# A nanobody against a methyltransferase

The binder covers a patch of the methyltransferase where two helical stretches and their neighboring loops present a mix of hydrophobic and charged side chains, with a segment near the C-terminus alongside.

Target sequence: MGKRSTFKRRKNDLYRTPWDPVPLLAPHLPTRFRYAEPCAGNGRLIDHLRCIGGTCTEAVDINPGRGDVTQGNALHWTPTAKVGRPLDYIITNPPWSREILHPLILRLSGLCPTWLLFDADWCHTLQAQPYLRHCRKIVSVGRVKWIEGSKHTGKDNCAWHLFTAGSHGRTEFVGRSDAAKKTTPSAGRTTSSRSQS

Starting nanobody (VHH), 122 residues: QVQLQESGGGLVQAGGSLRLSCAASGRTSSIFTMGWFRQAPGKEREFVAAVLWEEGYTYNADSVKGRFTISRDNAKNTVSLQMNSLKPEDTAVYYCAALLKDRRRNTAEQYWGQGTQVTVSS

Folding the sequences together gives this model.
Amino acid sequence: MGKRSTFKRRKNDLYRTPWDPVPLLAPHLPTRFRYAEPCAGNGRLIDHLRCIGGTCTEAVDINPGRGDVTQGNALHWTPTAKVGRPLDYIITNPPWSREILHPLILRLSGLCPTWLLFDADWCHTLQAQPYLRHCRKIVSVGRVKWIEGSKHTGKDNCAWHLFTAGSHGRTEFVGRSDAAKKTTPSAGRTTSSRSQS
Amino acid sequence: QVQLQESGGGLVQAGGSLRLSCAASGRTSSIFTMGWFRQAPGKEREFVAAVLWEEGYTYNADSVKGRFTISRDNAKNTVSLQMNSLKPEDTAVYYCAALLKDRRRNTAEQYWGQGTQVTVSS
């Protein structure tokens, strides 16, 4: 009898998925797509993927952050079998620690084509090599501001990684676009109104 | 390049209505989605509503479902947000956004308006 593994959300895994990575994924998805989010947290990525045509059929997290996210462990999760169309993808921003990330790659890609958002340096490590045979595509994102209002972005470049079942001859890499990150200047000068009756 | 011009914000009593509008100009043929995000002070910017341009499908955040309606006018490259049954929690700066596909780089470009203040008083 071994302990049933329940992965725990680490402190660095509490960061929310901001909007900025999501547009970069859109060209690699169908116009409309069905997906599951097994590390959903507070559902921020679900809201963002909806904007680019995603329908989330199931959302799970070990520490759910809102009512449409159920409690569960992605390492032991299986999509609910139901009538209708199968899932197109699993899409999530998983815990980045390799102790959790590597088993998630194998588990999730065995269930469905899986897009994972995590650090871009991973593919250059020796410990990543057994998992790269499942990696079909890497889409560069760049540095991401994980905490709204911070003057710092993270030091790590991020990328979307597509994993599928089976072994692949090579991984397609889609690099950064010079024009991809056009954001509006901060709107922090707007003052909320008063409380009156 | 795409430029977005927002209008229609203001002060309104709880239960009231406002209509926001956003017109896109410039290189608009590549727009695949347009919509609205909002940001209250001290909070993260959050999705409100969007329309997939060619197909006309609309999406709303759960917090505004049934109260807000997004619509498009293809002839004017305009998206509008009809906001009904407004609550104090809807108080925020509302931003128009457009997402364009860049076929040559297999990536997307995002453009944002300057924001318009919506204030809902009780």

Positions are numbered sequentially along each chain, not by an antibody scheme. All structures and outcomes here are computed, and none has been measured in the lab. Each variant is built on, and compared with, the best design so far, called the incumbent.

## 1. Position 109

E to T at position 109, in CDR3, is predicted to diminish binding. The glutamate forms a salt bridge with target K182 and lies against target A179. Threonine, shorter and uncharged, keeps no steady contact, and the binder shifts. The lost charge pair is a likely cause.

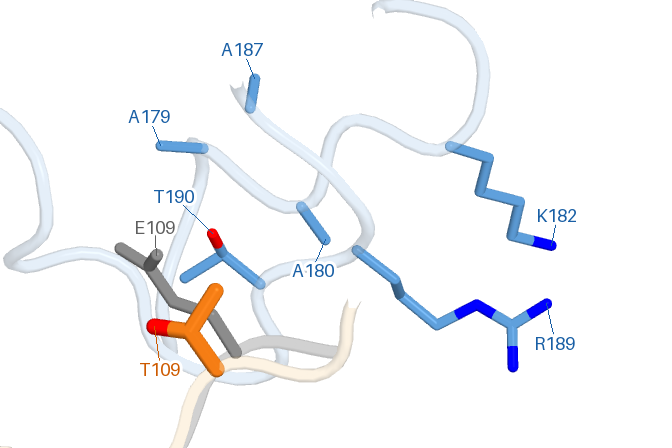
E to T at position 109 near target A179, A180 and K182, with the old side chain gray, the new one orange and target residues blue. Throughout, dashed lines are the polar contacts of just the one model drawn; only those that persist from model to model count as bonds in the text.

## 2. Positions 32 and 105

F to L at position 32 (CDR1) with R to I at position 105 (CDR3) ranks far lower. The model finds no reliable placement for this variant. In the incumbent, the phenylalanine rests on target A26 and I52, while the arginine has no lasting contact. Losing the ring may matter, but the edits are not tested separately.

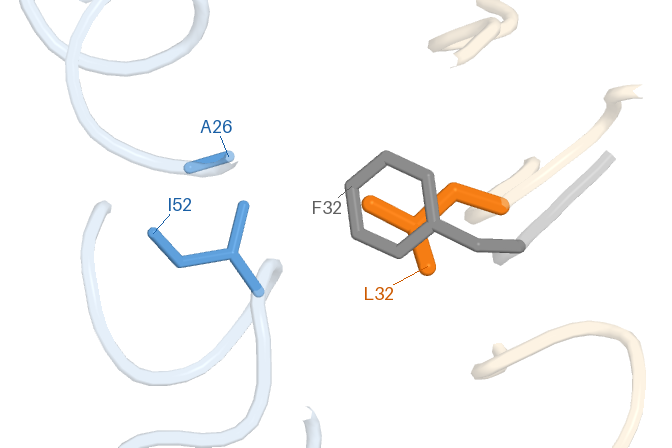
F to L at position 32, with target A26 and I52.

## 3. Positions 33 and 106

For T to F at position 33 (CDR1) with N to W at position 106 (CDR3), the predicted effect is strongly negative. The threonine hydrogen-bonds to the backbone of target C51, and the asparagine to target H28. Large rings may not fit where these small polar groups sit, and the variant cannot be docked with confidence.

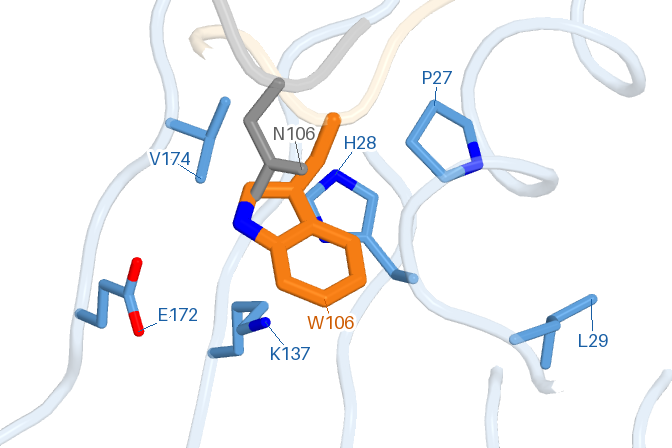
N to W at position 106, laid onto the earlier pose, near target P27, H28 and L29.

## 4. Position 57

Y to S at position 57, in CDR2, leaves the ranking essentially unchanged. Tyrosine leans on target R32, whereas serine hydrogen-bonds to it. One contact appears to compensate for the other, and the incumbent keeps its tyrosine.

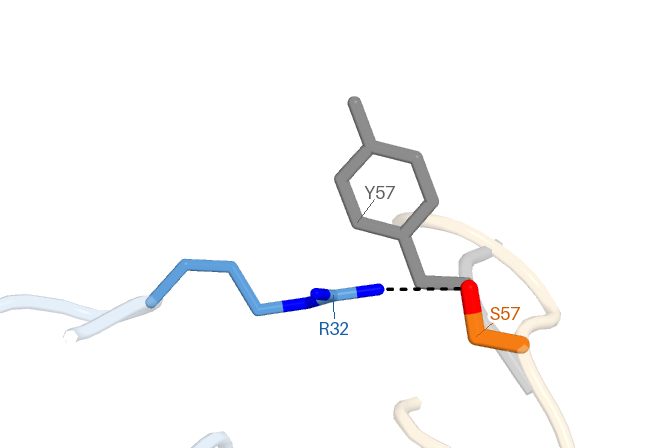
Y to S at position 57, with target R32.

## 5. Position 111

Y to M at position 111, in CDR3, is predicted to boost binding. The contact moves from target K182 to its neighbor T183. A flexible, unbranched side chain may settle against this strand more easily than a rigid ring. This variant becomes the incumbent.

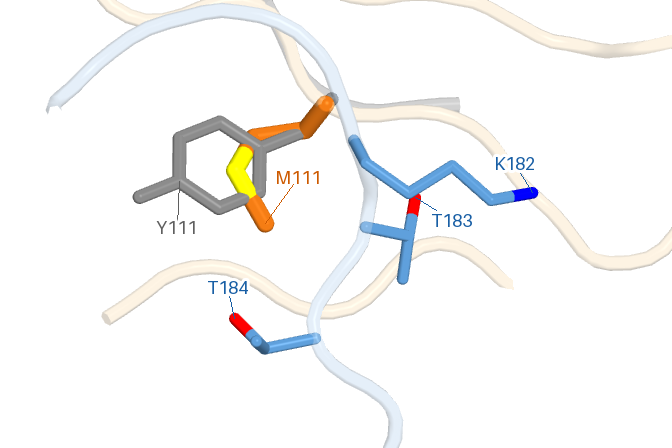
Y to M at position 111, with target K182, T183 and T184.

## 6. Positions 32 and 107

Pairing F to A at position 32 with T to S at position 107 (CDR3) ranks far lower and yields no trustworthy pose. The phenylalanine now lies against target T31 and I52, while the threonine only grazes target P27. Alanine removes much more contact surface than serine does, making it the likelier cause, though this is unproven.

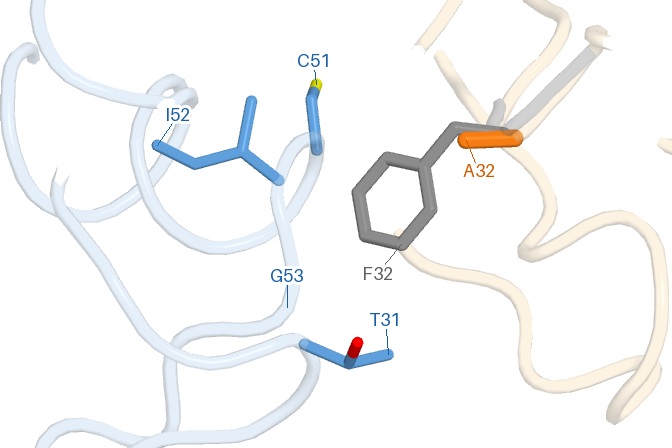
F to A at position 32, laid onto the earlier pose, near target T31, C51, I52 and G53.

## 7. Positions 110 and 111

Q to E at position 110 (CDR3) with M back to Y at position 111 is predicted to diminish binding sharply. The glutamine hydrogen-bonds to target W19 and sits against it. The variant docks differently, with the glutamate paired to target R107 and the tyrosine left without a steady partner. A new salt bridge does not appear to make up for leaving the original pose.

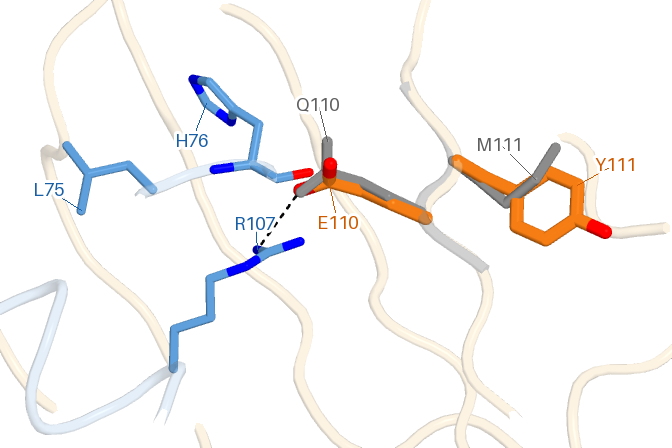
Q to E at position 110 and M to Y at position 111 near target L75, H76 and R107, with the old binder laid onto the new pose.

## 8. Positions 52 and 107

The predicted effect of L to N at position 52 (CDR2) with T to W at position 107 is strongly negative. The leucine nestles against target R32, I52 and G53, and the threonine brushes target P27. No dependable pose emerges. A polar amide on a largely nonpolar spot, added bulk in CDR3, or both could be responsible.

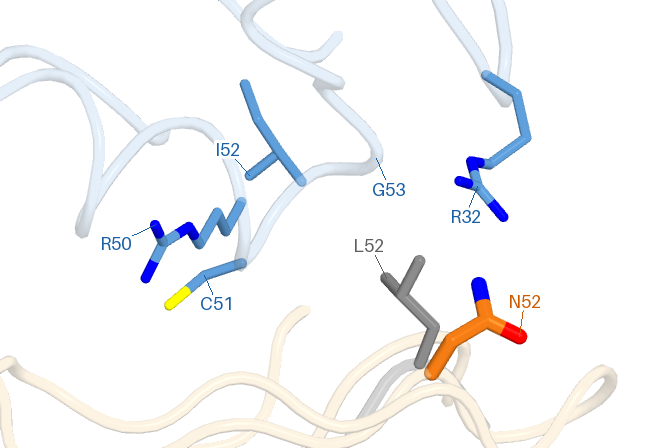
L to N at position 52, laid onto the earlier pose, near target R32, C51, I52 and G53.

## 9. Positions 106 and 110

N to L at position 106 with Q to L at position 110 ranks lower. Binder L106 rests on target H28, which the asparagine only skims in the incumbent. Binder L110, however, cannot hydrogen-bond to target W19 and makes only glancing contacts. The pose shifts and binder E44 loses its salt bridge to target R44, so these polar losses may outweigh the added packing.

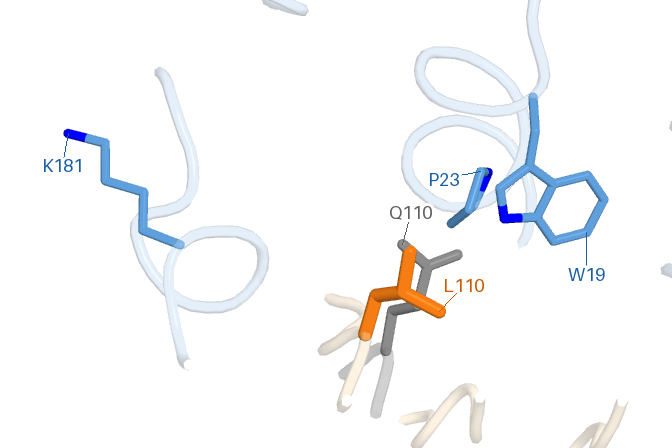
Q to L at position 110, with target W19, P23 and K181.

## 10. Positions 59 and 108

Y to F at position 59 (CDR2) with A to V at position 108 (CDR3) is predicted to boost binding greatly. Without the hydroxyl, the ring keeps its contact with target R50 and adds target C51. Valine presents more nonpolar surface than alanine to target P27. As the pose shifts, binder F32 reaches target R32 and G53, and binder L4 gains a backbone hydrogen bond to target T184. A closer hydrophobic fit is a plausible explanation, though neither edit can be credited alone. Both join M111 in the new incumbent.

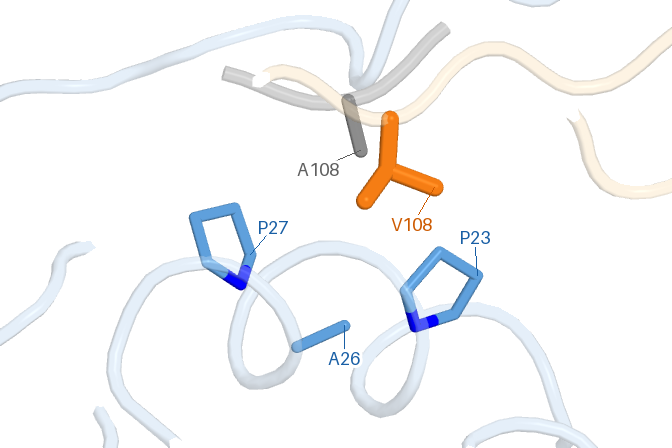
A to V at position 108, with target P23, A26 and P27.

## 11. Positions 57 and 111

Y to D at position 57 with M to D at position 111 ranks far lower. In the incumbent, the tyrosine lies on target R50 and the methionine on target K182. Binder D57 forms a salt bridge with target R32, but binder D111 finds no steady partner. The shifted pose also gives up the bond to target T184 and some of binder F32's packing, losses that seem to outweigh the new charge pairing.

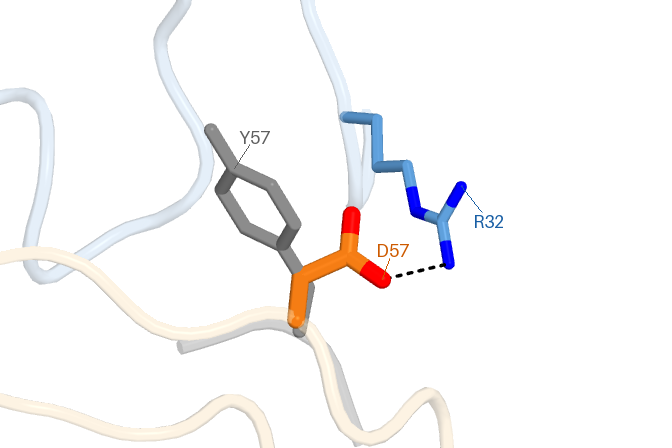
Y to D at position 57 near target R32, with the old binder laid onto the new pose.

## 12. Positions 59 and 101

F to E at position 59 with K to Q at position 101 (CDR3) has a large negative predicted effect. The glutamate hydrogen-bonds to target H48 but brings its charge close to target D47, which probably repels it. Contact with target R50 is lost at this position, and the pose shifts. Both lysine and glutamine at 101 touch the target only lightly.

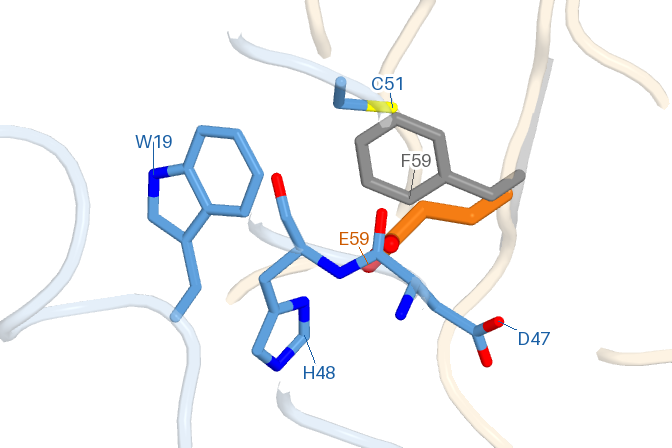
F to E at position 59 near target D47, H48 and C51, with the old binder laid onto the new pose.

## 13. Positions 50 and 59

A to L at position 50 (CDR2) with F to I at position 59 is predicted to diminish binding severely. The alanine just reaches target C51, and the phenylalanine covers target R50 and C51. Both replacements are nonpolar, yet the model cannot place the variant reliably, suggesting that shape matters here too.

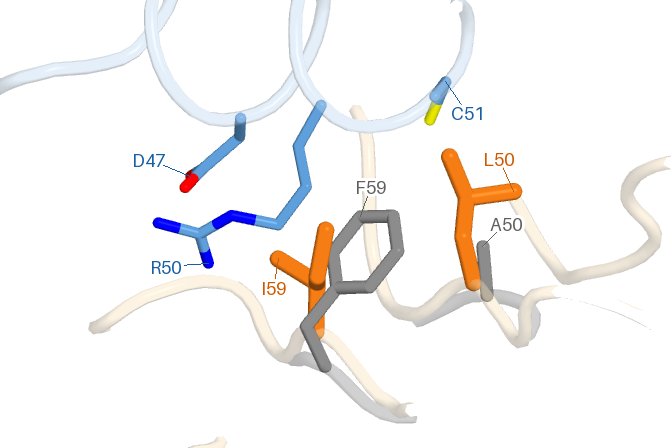
A to L at position 50 and F to I at position 59, laid onto the earlier pose, near target D47, R50 and C51.

## 14. Position 33

On its own, T to E at position 33 ranks far lower. The threonine fits against target C51 and hydrogen-bonds to its backbone. The longer, charged glutamate apparently cannot fill that role, and the binder adopts a different pose in which it pairs with target R107.

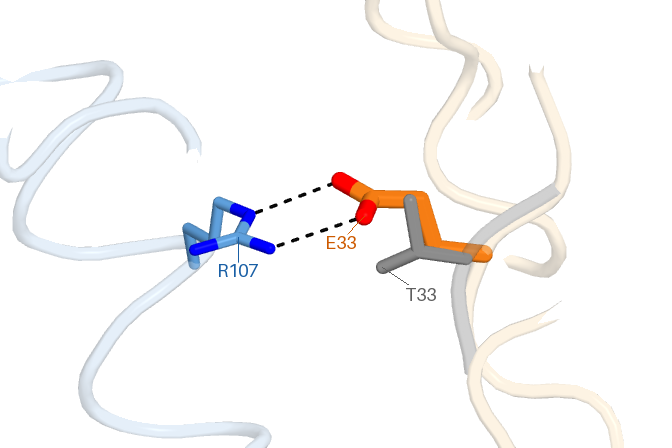
T to E at position 33 near target R107, with the old binder laid onto the new pose.

## 15. Positions 33 and 57

With T to S at position 33 and Y to W at position 57, the predicted effect is strongly negative. Serine keeps the hydrogen bond to target C51 but not the packing. Tryptophan leaves target R50 and scarcely reaches target R32, while binder F32 loses target R32 and G53. These modest changes only partly explain so large a drop.

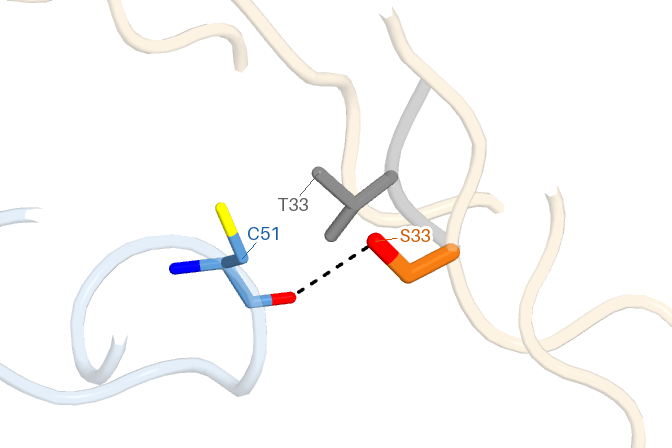
T to S at position 33, with target C51.

## 16. Position 99

L to R at position 99, in CDR3, is predicted to diminish binding drastically. The leucine sits against target W19 and C51, in the middle of the hydrophobic patch. Arginine would likely bury a long, charged side chain there, and no convincing pose is found.

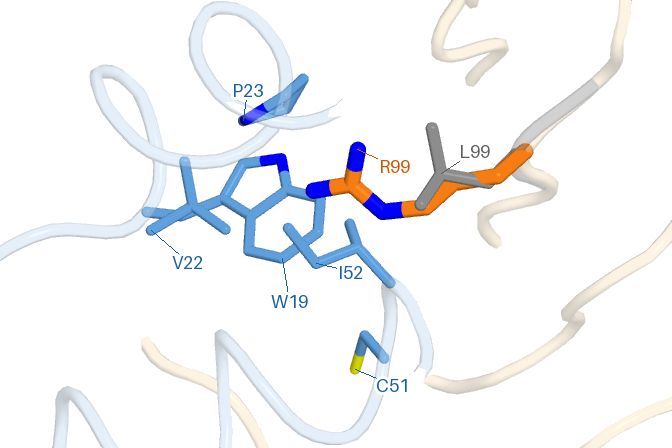
L to R at position 99, laid onto the earlier pose, near target W19, P23, C51 and I52.

## 17. Positions 50 and 57

A to M at position 50 with Y to E at position 57 ranks lower. Methionine makes fuller contact with target C51, and glutamate trades packing on target R50 for a salt bridge with target R32. However, binder T33 stops packing against target C51, and binder F32 loses target R32 and G53. The gains seem to come at the expense of CDR1's fit.

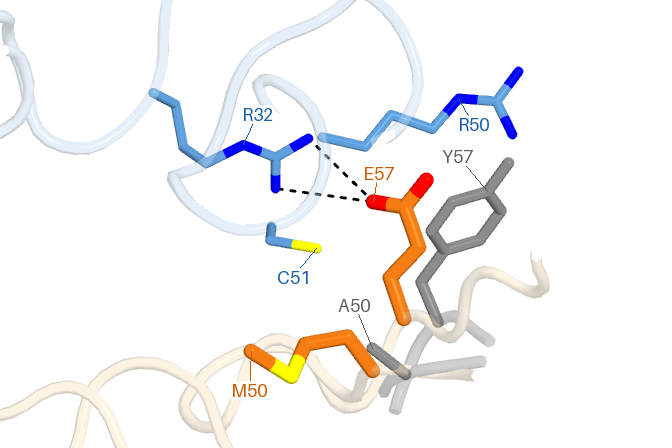
A to M at position 50 and Y to E at position 57, with target R32, R50 and C51.

## The resulting design

The best design is variant 10, which carries Y to F at position 59, A to V at position 108 and Y to M at position 111. It ranks far higher than the starting nanobody, and its interface is predicted with confidence.

Final sequence: QVQLQESGGGLVQAGGSLRLSCAASGRTSSIFTMGWFRQAPGKEREFVAAVLWEEGYTFNADSVKGRFTISRDNAKNTVSLQMNSLKPEDTAVYYCAALLKDRRRNTVEQMWGQGTQVTVSS

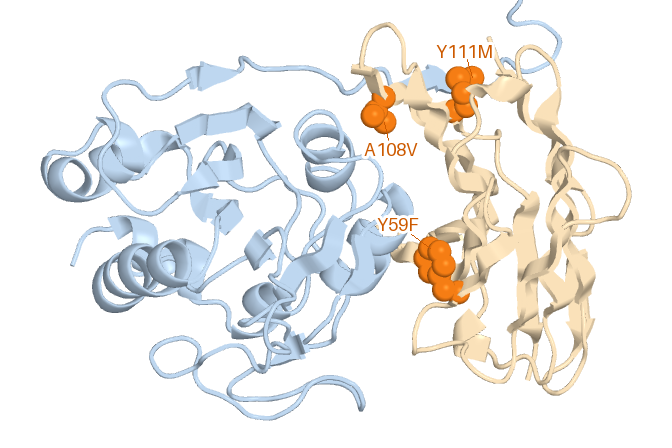
The final complex, with the target pale blue, the binder pale orange and the side chains that differ from the start as orange spheres.

## What this target wants

The predictions favor close, mostly nonpolar packing around target W19, P27, C51 and I52. The clearest requirements, each backed by a single edit, are an uncharged residue such as leucine at binder position 99 and a small one such as threonine at 33, bonded to the backbone of target C51. Paired edits also support phenylalanine at 32 and 59, leucine at 52 and valine at 108. Framework residues F37, F47 and W112 of the binder complete this surface.

Along the target's K181 to T184 stretch, the models prefer binder E109 for its salt bridge to target K182 and a flexible methionine at 111. Binder Q110 hydrogen-bonds to target W19, and its backbone, with that of binder W112, pairs with this stretch.

The predictions argue against charge at binder positions 33 and 99, and probably against an acid at 59, beside target D47. Position 57 tolerates serine, but neither variant with a salt bridge from there to target R32 ranks higher. A new contact appears to be worth little if it disturbs the packing that holds the pose.